Single substitutions in a nanobody designed against a CopY family regulator

Target, a CopY family transcriptional regulator from Actinomycetes (possibly one domain of it): MRIRGFGELEAVVMDRIWSREPSSATTVREVFDGLAAERTIAYTTVMSTMDNLHTKGWLARERAGKAYRYWPTLSREEHSARLMREALDGGGRPELVLHHFVEQMGPAESRRLRDVLRGLARRSEKS

Starting nanobody: EVQLVESGGGLVQAGGSLRLSCVASGITYRLPAQAWYRQPPGNERDWVATIRSDKIRIADSVKGRFTVSRDNAKNTLYLQMNSLEPEDTATYYCWDIFNRIWGQGTLVTVSS

Co-folded model of the target and the binder:
Amino acid sequence: MRIRGFGELEAVVMDRIWSREPSSATTVREVFDGLAAERTIAYTTVMSTMDNLHTKGWLARERAGKAYRYWPTLSREEHSARLMREALDGGGRPELVLHHFVEQMGPAESRRLRDVLRGLARRSEKS
Amino acid sequence: EVQLVESGGGLVQAGGSLRLSCVASGITYRLPAQAWYRQPPGNERDWVATIRSDKIRIADSVKGRFTVSRDNAKNTLYLQMNSLEPEDTATYYCWDIFNRIWGQGTLVTVSS
């Protein structure tokens, strides 16, 4: 599975991390052990990938003894919402983009969206 | 176009307190996730705290001494720092996780 906004290996690592309990932290060793069970990969490759994700701001970390613990700065859902925001900001007229997006929804999805909007109370509707 | 401006840094004696502010401008919506980082002299930036929606996470090294809050009406993130130690000396940065934007930083110096 690919995750938008990441290179191939970065997406694999982020998917593993996101599949853990949302508030839990992980180590390079734990991510490596999980990946090595399914593919050929070097420990140092996992380490450098996680270091890069940290430098890019996709992972936060804190030292725990002699090793870092990492966790995602955004949940999978928050990352998806960021991608939606970028598409909306860069995709032409926002009202038309939203119209086409909603038009693709089935009745149940459309109803859920309406419920979410009602629950959040309307903010300013003018520019 | 999102801009973050930190303030409230300065010189303080060990055991003292400071409150840092980070004002966000140039947006039309509420920022969903923000963080505080600090960069000690000659070192890399270290994570201090994160606030996202209603959830706060604080680094173990400052837990119990630092607290994070946010005033959404003012688009302002706060870091309350109590019982400051010389090891807390650093430039403190706020970071908008969602837009991936850093502030300019505010220097905190804790003297013994």

The site spans helical target residues (Lys56, Glu78, Ala81, Arg82, Arg85), strand residues (Arg61, Glu62, Trp71) and loop residues (Ser23, Gly57, Trp58, Thr73, Leu74). The nanobody meets it mainly through CDR2, CDR3 and framework side chains. Numbering is sequential along each chain and follows no antibody scheme. All structures and outcomes here are computed, and none comes from a binding measurement. Each variant makes one nanobody substitution in the running best, initially the starting design, and is compared with it.

F98W replaces a CDR3 phenylalanine that rests on target Ala81, Arg82 and Arg85 and hydrogen-bonds to Arg82 through its backbone. Predicted binding is essentially unchanged, and Phe98 stays. Tryptophan keeps the hydrogen bond and trades Arg85 for Glu78, suggesting that either aromatic ring can cover this helix face.

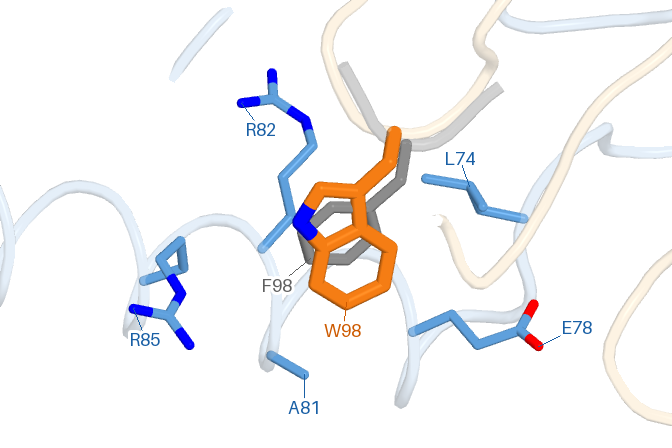
F98W beside target Glu78, Ala81, Arg82 and Arg85, with the old side chain gray, the new one orange and target residues blue. Dashes in these pictures mark polar contacts in a single prediction; the text goes by what most predictions agree on, which may be fewer bonds.

I97M alters the neighboring CDR3 residue, which lies against target Thr73 and Leu74. The substitution is predicted to impair binding. Methionine reaches only Thr73, so the branched, less flexible isoleucine probably fits this patch better.

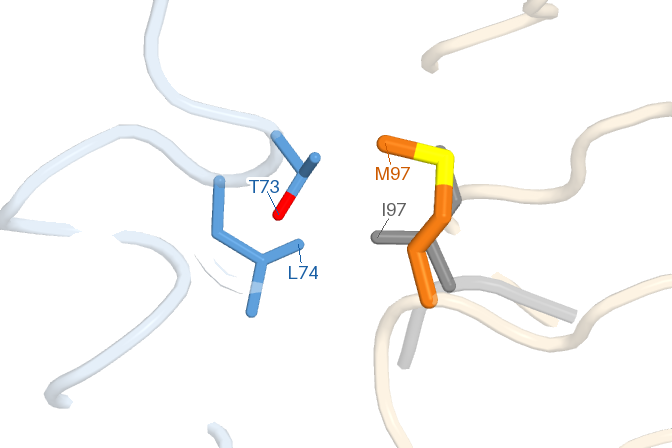
I97M with target Thr73 and Leu74.

F98D puts a small acid in place of the ring covering target Ala81, Arg82 and Arg85. Predicted binding is severely impaired, and the nanobody can no longer be placed with confidence. Although the arginines might seem to invite a carboxylate, the position apparently needs broad nonpolar surface.

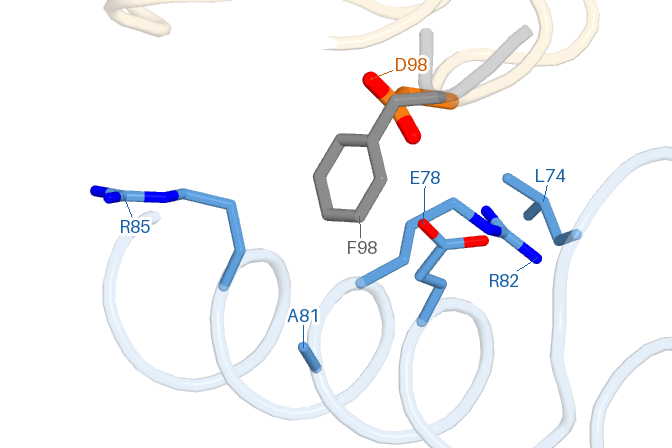
F98D with target Ala81, Arg82 and Arg85.

R57Y changes a CDR2 arginine that hydrogen-bonds to the backbone of target Ser23 and leans on Trp71. This variant is predicted to impair binding. Tyrosine makes no lasting contact, perhaps because its rigid ring cannot follow the path of the flexible arginine.

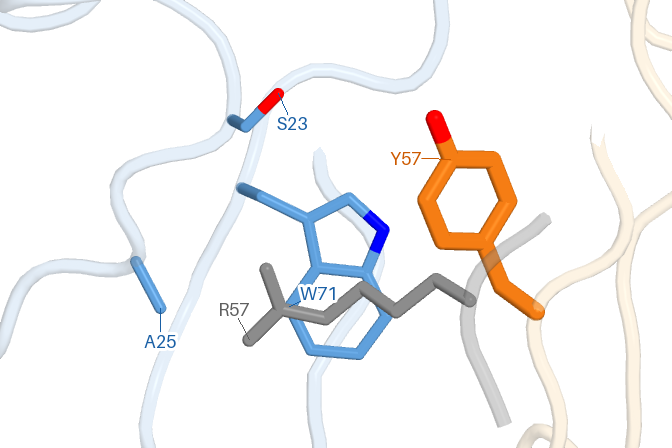
R57Y with target Ser23 and Trp71.

R100V shortens a CDR3 arginine that hydrogen-bonds to the backbone of target Lys56 and lies on Trp58, close to the like-charged Arg82. The prediction is a large impairment of binding, with no reliable docking arrangement. Valine removes the possible repulsion, but presumably at the greater cost of reach and a hydrogen-bond donor.

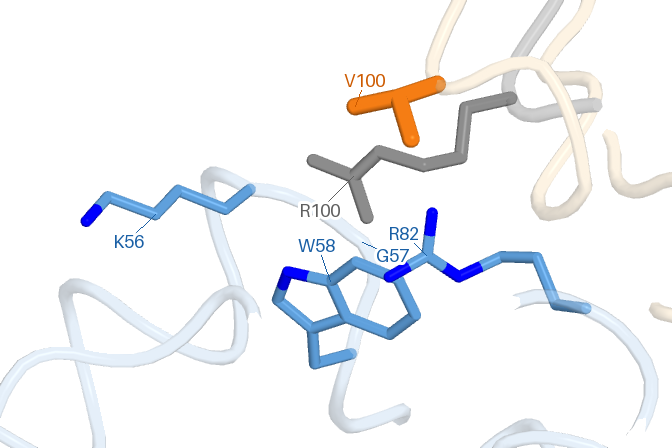
R100V with target Lys56, Trp58 and Arg82.

I97K introduces a positive charge where isoleucine touches target Thr73 and Leu74. It is predicted to impair binding greatly, and the complex has no well-defined geometry. Desolvating an amine against this uncharged patch is a likely penalty.

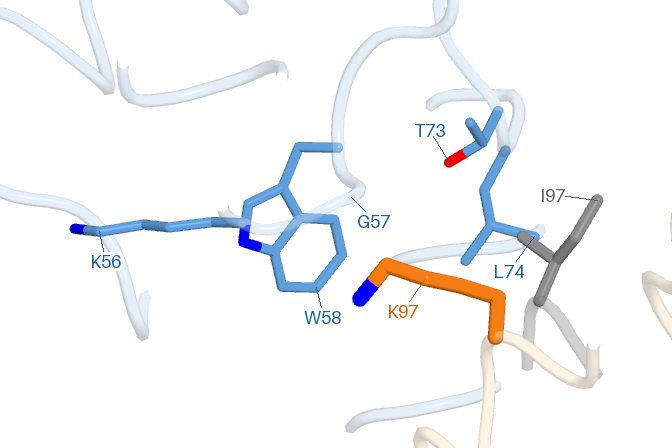
I97K with target Thr73, Leu74 and nearby Trp58.

R52L exchanges a CDR2 arginine that bonds to the backbone of target Thr73, contacts Leu74 and forms a salt bridge with Glu78. Binding is predicted to be much impaired, and no trustworthy placement emerges. Leucine can make neither polar interaction, which probably explains the loss.

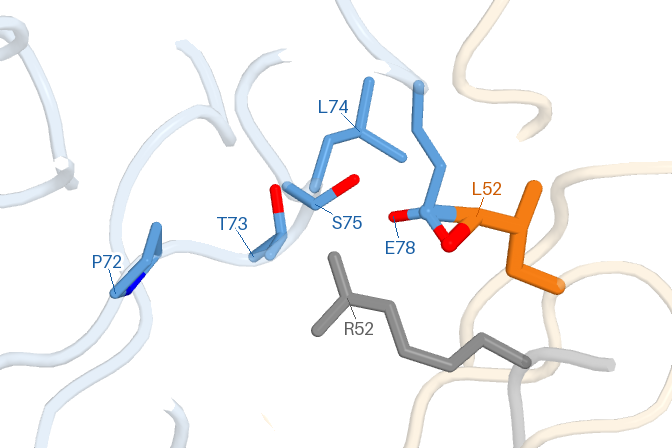
R52L with target Thr73, Leu74 and Glu78.

R52K offers the same partners, target Thr73, Leu74 and Glu78, a different basic side chain. It is predicted to improve binding and becomes the running best. Lysine retains the hydrogen bond and salt bridge while packing against Glu78 instead of Leu74; elsewhere, nanobody Tyr29 leaves target Arg85. The compact amine may fit between its two polar partners more easily than a guanidinium group.

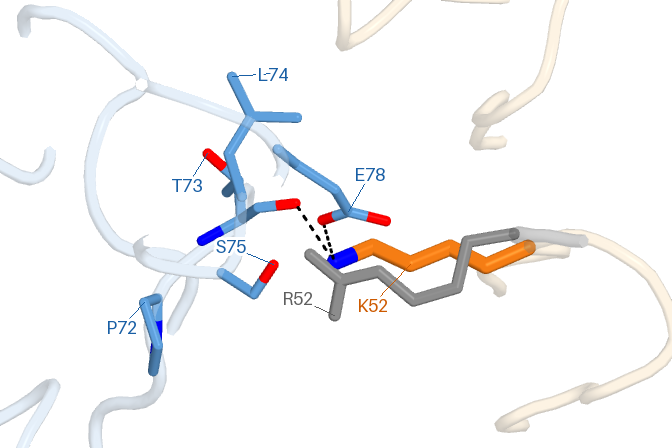
R52K with target Thr73, Leu74 and Glu78.

R100E reverses the charge of an arginine that, in the running best, bonds to the target Lys56 backbone and touches Gly57, Trp58 and Arg82. The variant is predicted to impair binding severely. Glutamate forms a salt bridge with Arg82, but loses the Lys56 bond and sits near target Glu86. The nanobody shifts, gaining contacts around target His54, Gly57 and Leu59 while its Glu44 separates from target Arg61 and its Trp95 from Thr73. The new ion pair apparently cannot pay for this rearrangement.

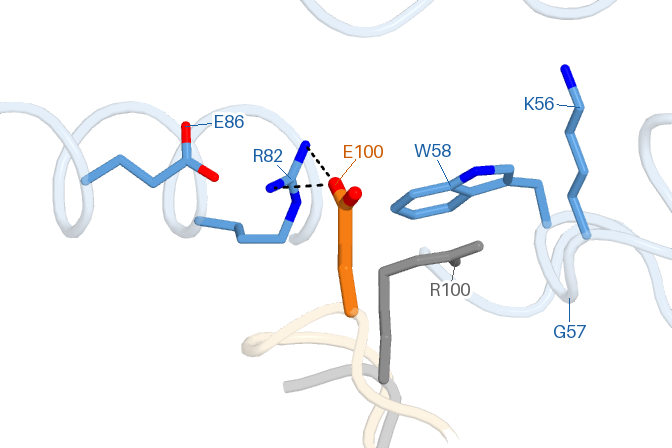
R100E with target Lys56, Trp58, Arg82 and Glu86.

R100Y substitutes an aromatic ring for the same arginine between target Lys56, Gly57, Trp58 and Arg82. A large impairment of binding is predicted. Tyrosine holds only Trp58, and although nanobody Trp47 gains target Ala60, Trp95 loses target Thr73 and Phe98 loses target Ala81. Packing without the backbone hydrogen bond seems insufficient to seat CDR3.

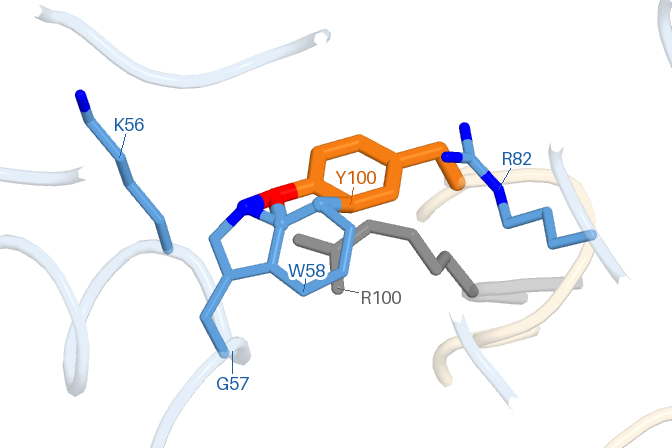
R100Y with target Lys56, Gly57, Trp58 and Arg82.

I97R places a guanidinium group where isoleucine meets target Thr73 and Leu74. Predicted binding is heavily impaired, leaving the nanobody's position uncertain. As with lysine, a long charged chain probably suits this compact patch poorly.

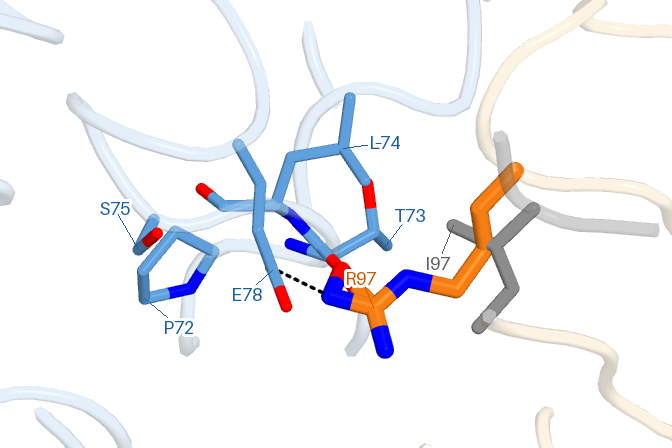
I97R with target Thr73, Leu74 and nearby Glu78.

F98P replaces the phenylalanine, which now contacts target Ala81 and Arg82, with proline. This is predicted to impair binding greatly. The backbone hydrogen bond to Arg82 survives, but the side-chain packing disappears, and nanobody Trp95 and Arg100 lose their packing on target Thr73 and Arg82, respectively. The missing ring is a likely cause, possibly compounded by proline's constraint on the loop.

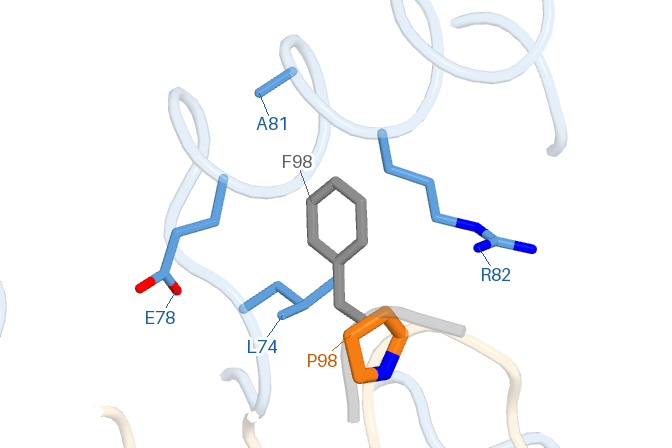
F98P with target Ala81 and Arg82.

R100K swaps one base for another at the position bonded to target Lys56 and touching Gly57, Trp58 and Arg82. Predicted binding stays about level, so Arg100 is retained. Lysine bonds to the Gly57 backbone instead and still lies against Trp58 and Arg82. A long cationic donor thus seems to be what matters, even beside a target arginine.

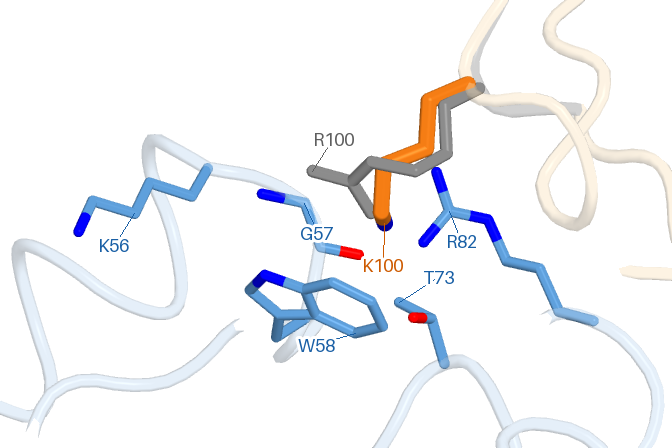
R100K with target Lys56, Gly57, Trp58 and Arg82.

R30Q neutralizes a CDR1 arginine that has no persistent target contact. No appreciable change in binding is predicted, and the substitution is not kept. Glutamine also finds no partner, consistent with a position outside the interface.

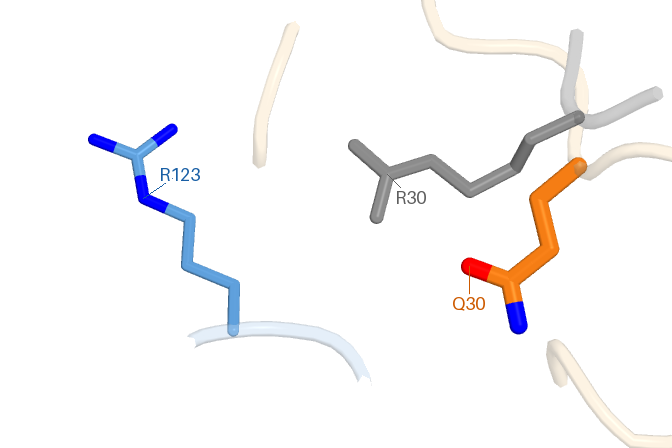
R30Q with target Arg123.

R57E puts an acid in place of the arginine contacting target Ser23 and Trp71. It is predicted to impair binding strongly. Glutamate merely grazes Trp71 and cannot donate a hydrogen bond to Ser23. Nanobody Phe98 gains target Leu74 and Glu78, but Trp95 loses target Thr73, and nanobody Asp54 comes near the like-charged Glu78. Losing the arginine's hold may unsettle the wider interface.

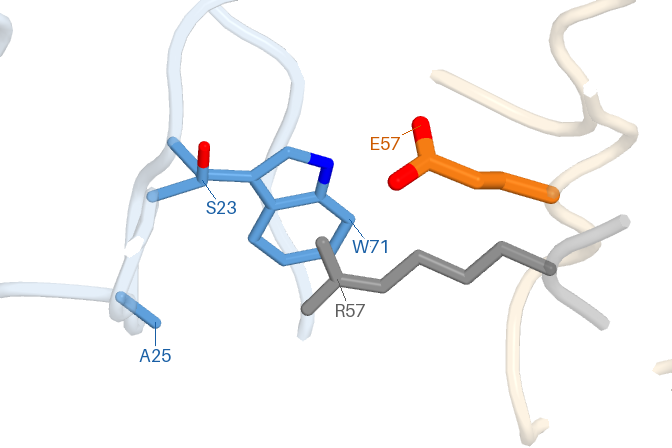
R57E with target Ser23 and Trp71.

P32Y enlarges a CDR1 proline that makes no consistent target contact. The variant is predicted to improve binding and takes over as the running best, with Lys52 retained. Tyrosine packs against target Glu78 and hydrogen-bonds to it. The gain probably comes from giving this carboxylate a second partner alongside nanobody Lys52.

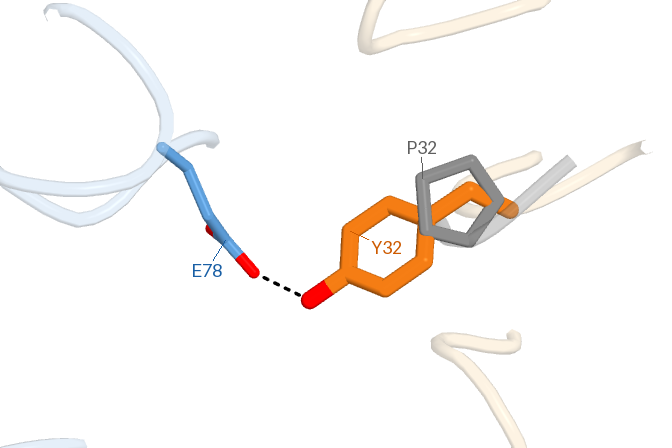
P32Y with target Glu78.

R57Y is now made in the P32Y/R52K background, where the arginine touches only target Trp71. Here too the substitution is predicted to impair binding. Tyrosine again fails to engage, suggesting that arginine's contact with the indole is useful even without the Ser23 bond.

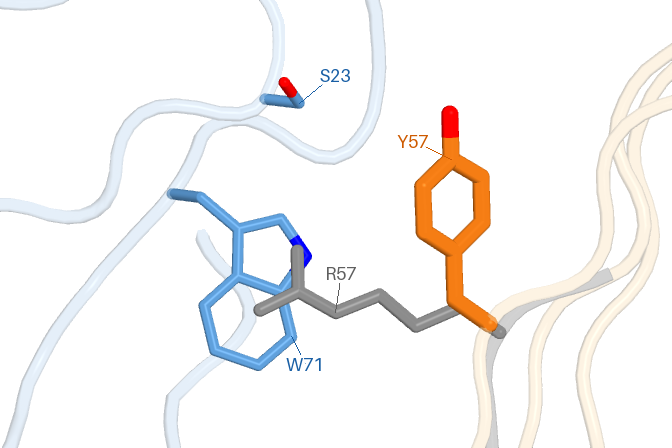
R57Y with target Ser23 and Trp71.

K52T shortens the lysine that links the target Thr73 backbone to Glu78. Predicted binding is greatly impaired. Threonine still touches and hydrogen-bonds to Glu78, but the salt bridge and Thr73 bond are gone. Nanobody Trp95 and Ile97 also lose target Thr73, and Trp47 loses target Glu62, despite new contacts from nanobody Tyr29 and Tyr37. Both length and positive charge appear to count here.

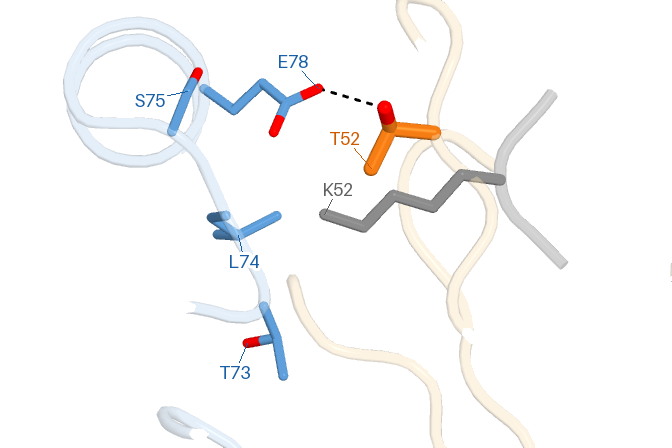
K52T with target Thr73 and Glu78.

The best design overall is P32Y/R52K. It is predicted to improve binding greatly over the start, although its modelled interface is only moderately confident.

Final nanobody: EVQLVESGGGLVQAGGSLRLSCVASGITYRLYAQAWYRQPPGNERDWVATIKSDKIRIADSVKGRFTVSRDNAKNTLYLQMNSLEPEDTATYYCWDIFNRIWGQGTLVTVSS

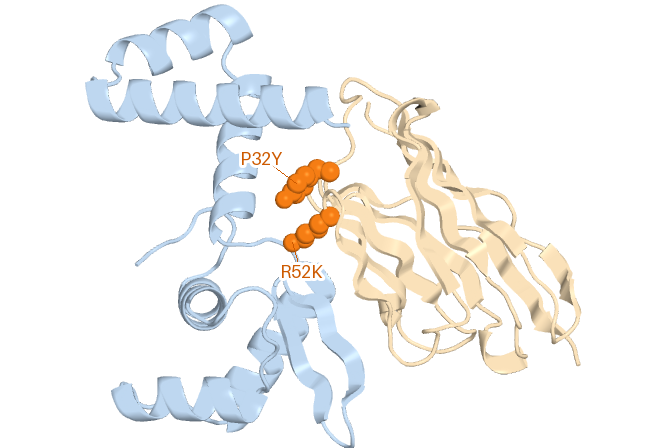
The final complex, with the target pale blue, the nanobody pale orange and the side chains changed by P32Y/R52K as orange spheres.

For this target, the predictions favor two partners for Glu78: a tyrosine at nanobody position 32 and a base at 52, preferably lysine, that also reaches the target Thr73 backbone. In CDR3 they favor isoleucine at 97 against target Thr73 and Leu74, phenylalanine or tryptophan at 98 on the Ala81 and Arg82 helix face, and arginine or lysine at 100 to bond to the target backbone beside Trp58. Arginine is preferred at nanobody position 57, against target Trp71. Nanobody Glu44, Trp47, Asp60 and Trp95 complete the modelled interface, but their preferences are untested. The predictions disfavor short or neutral residues at 52, tyrosine or glutamate at 57, methionine and especially bases at 97, loss of the aromatic ring at 98, and loss of the base at 100. In particular, acids at 98 or 100 fare poorly despite the nearby target arginines.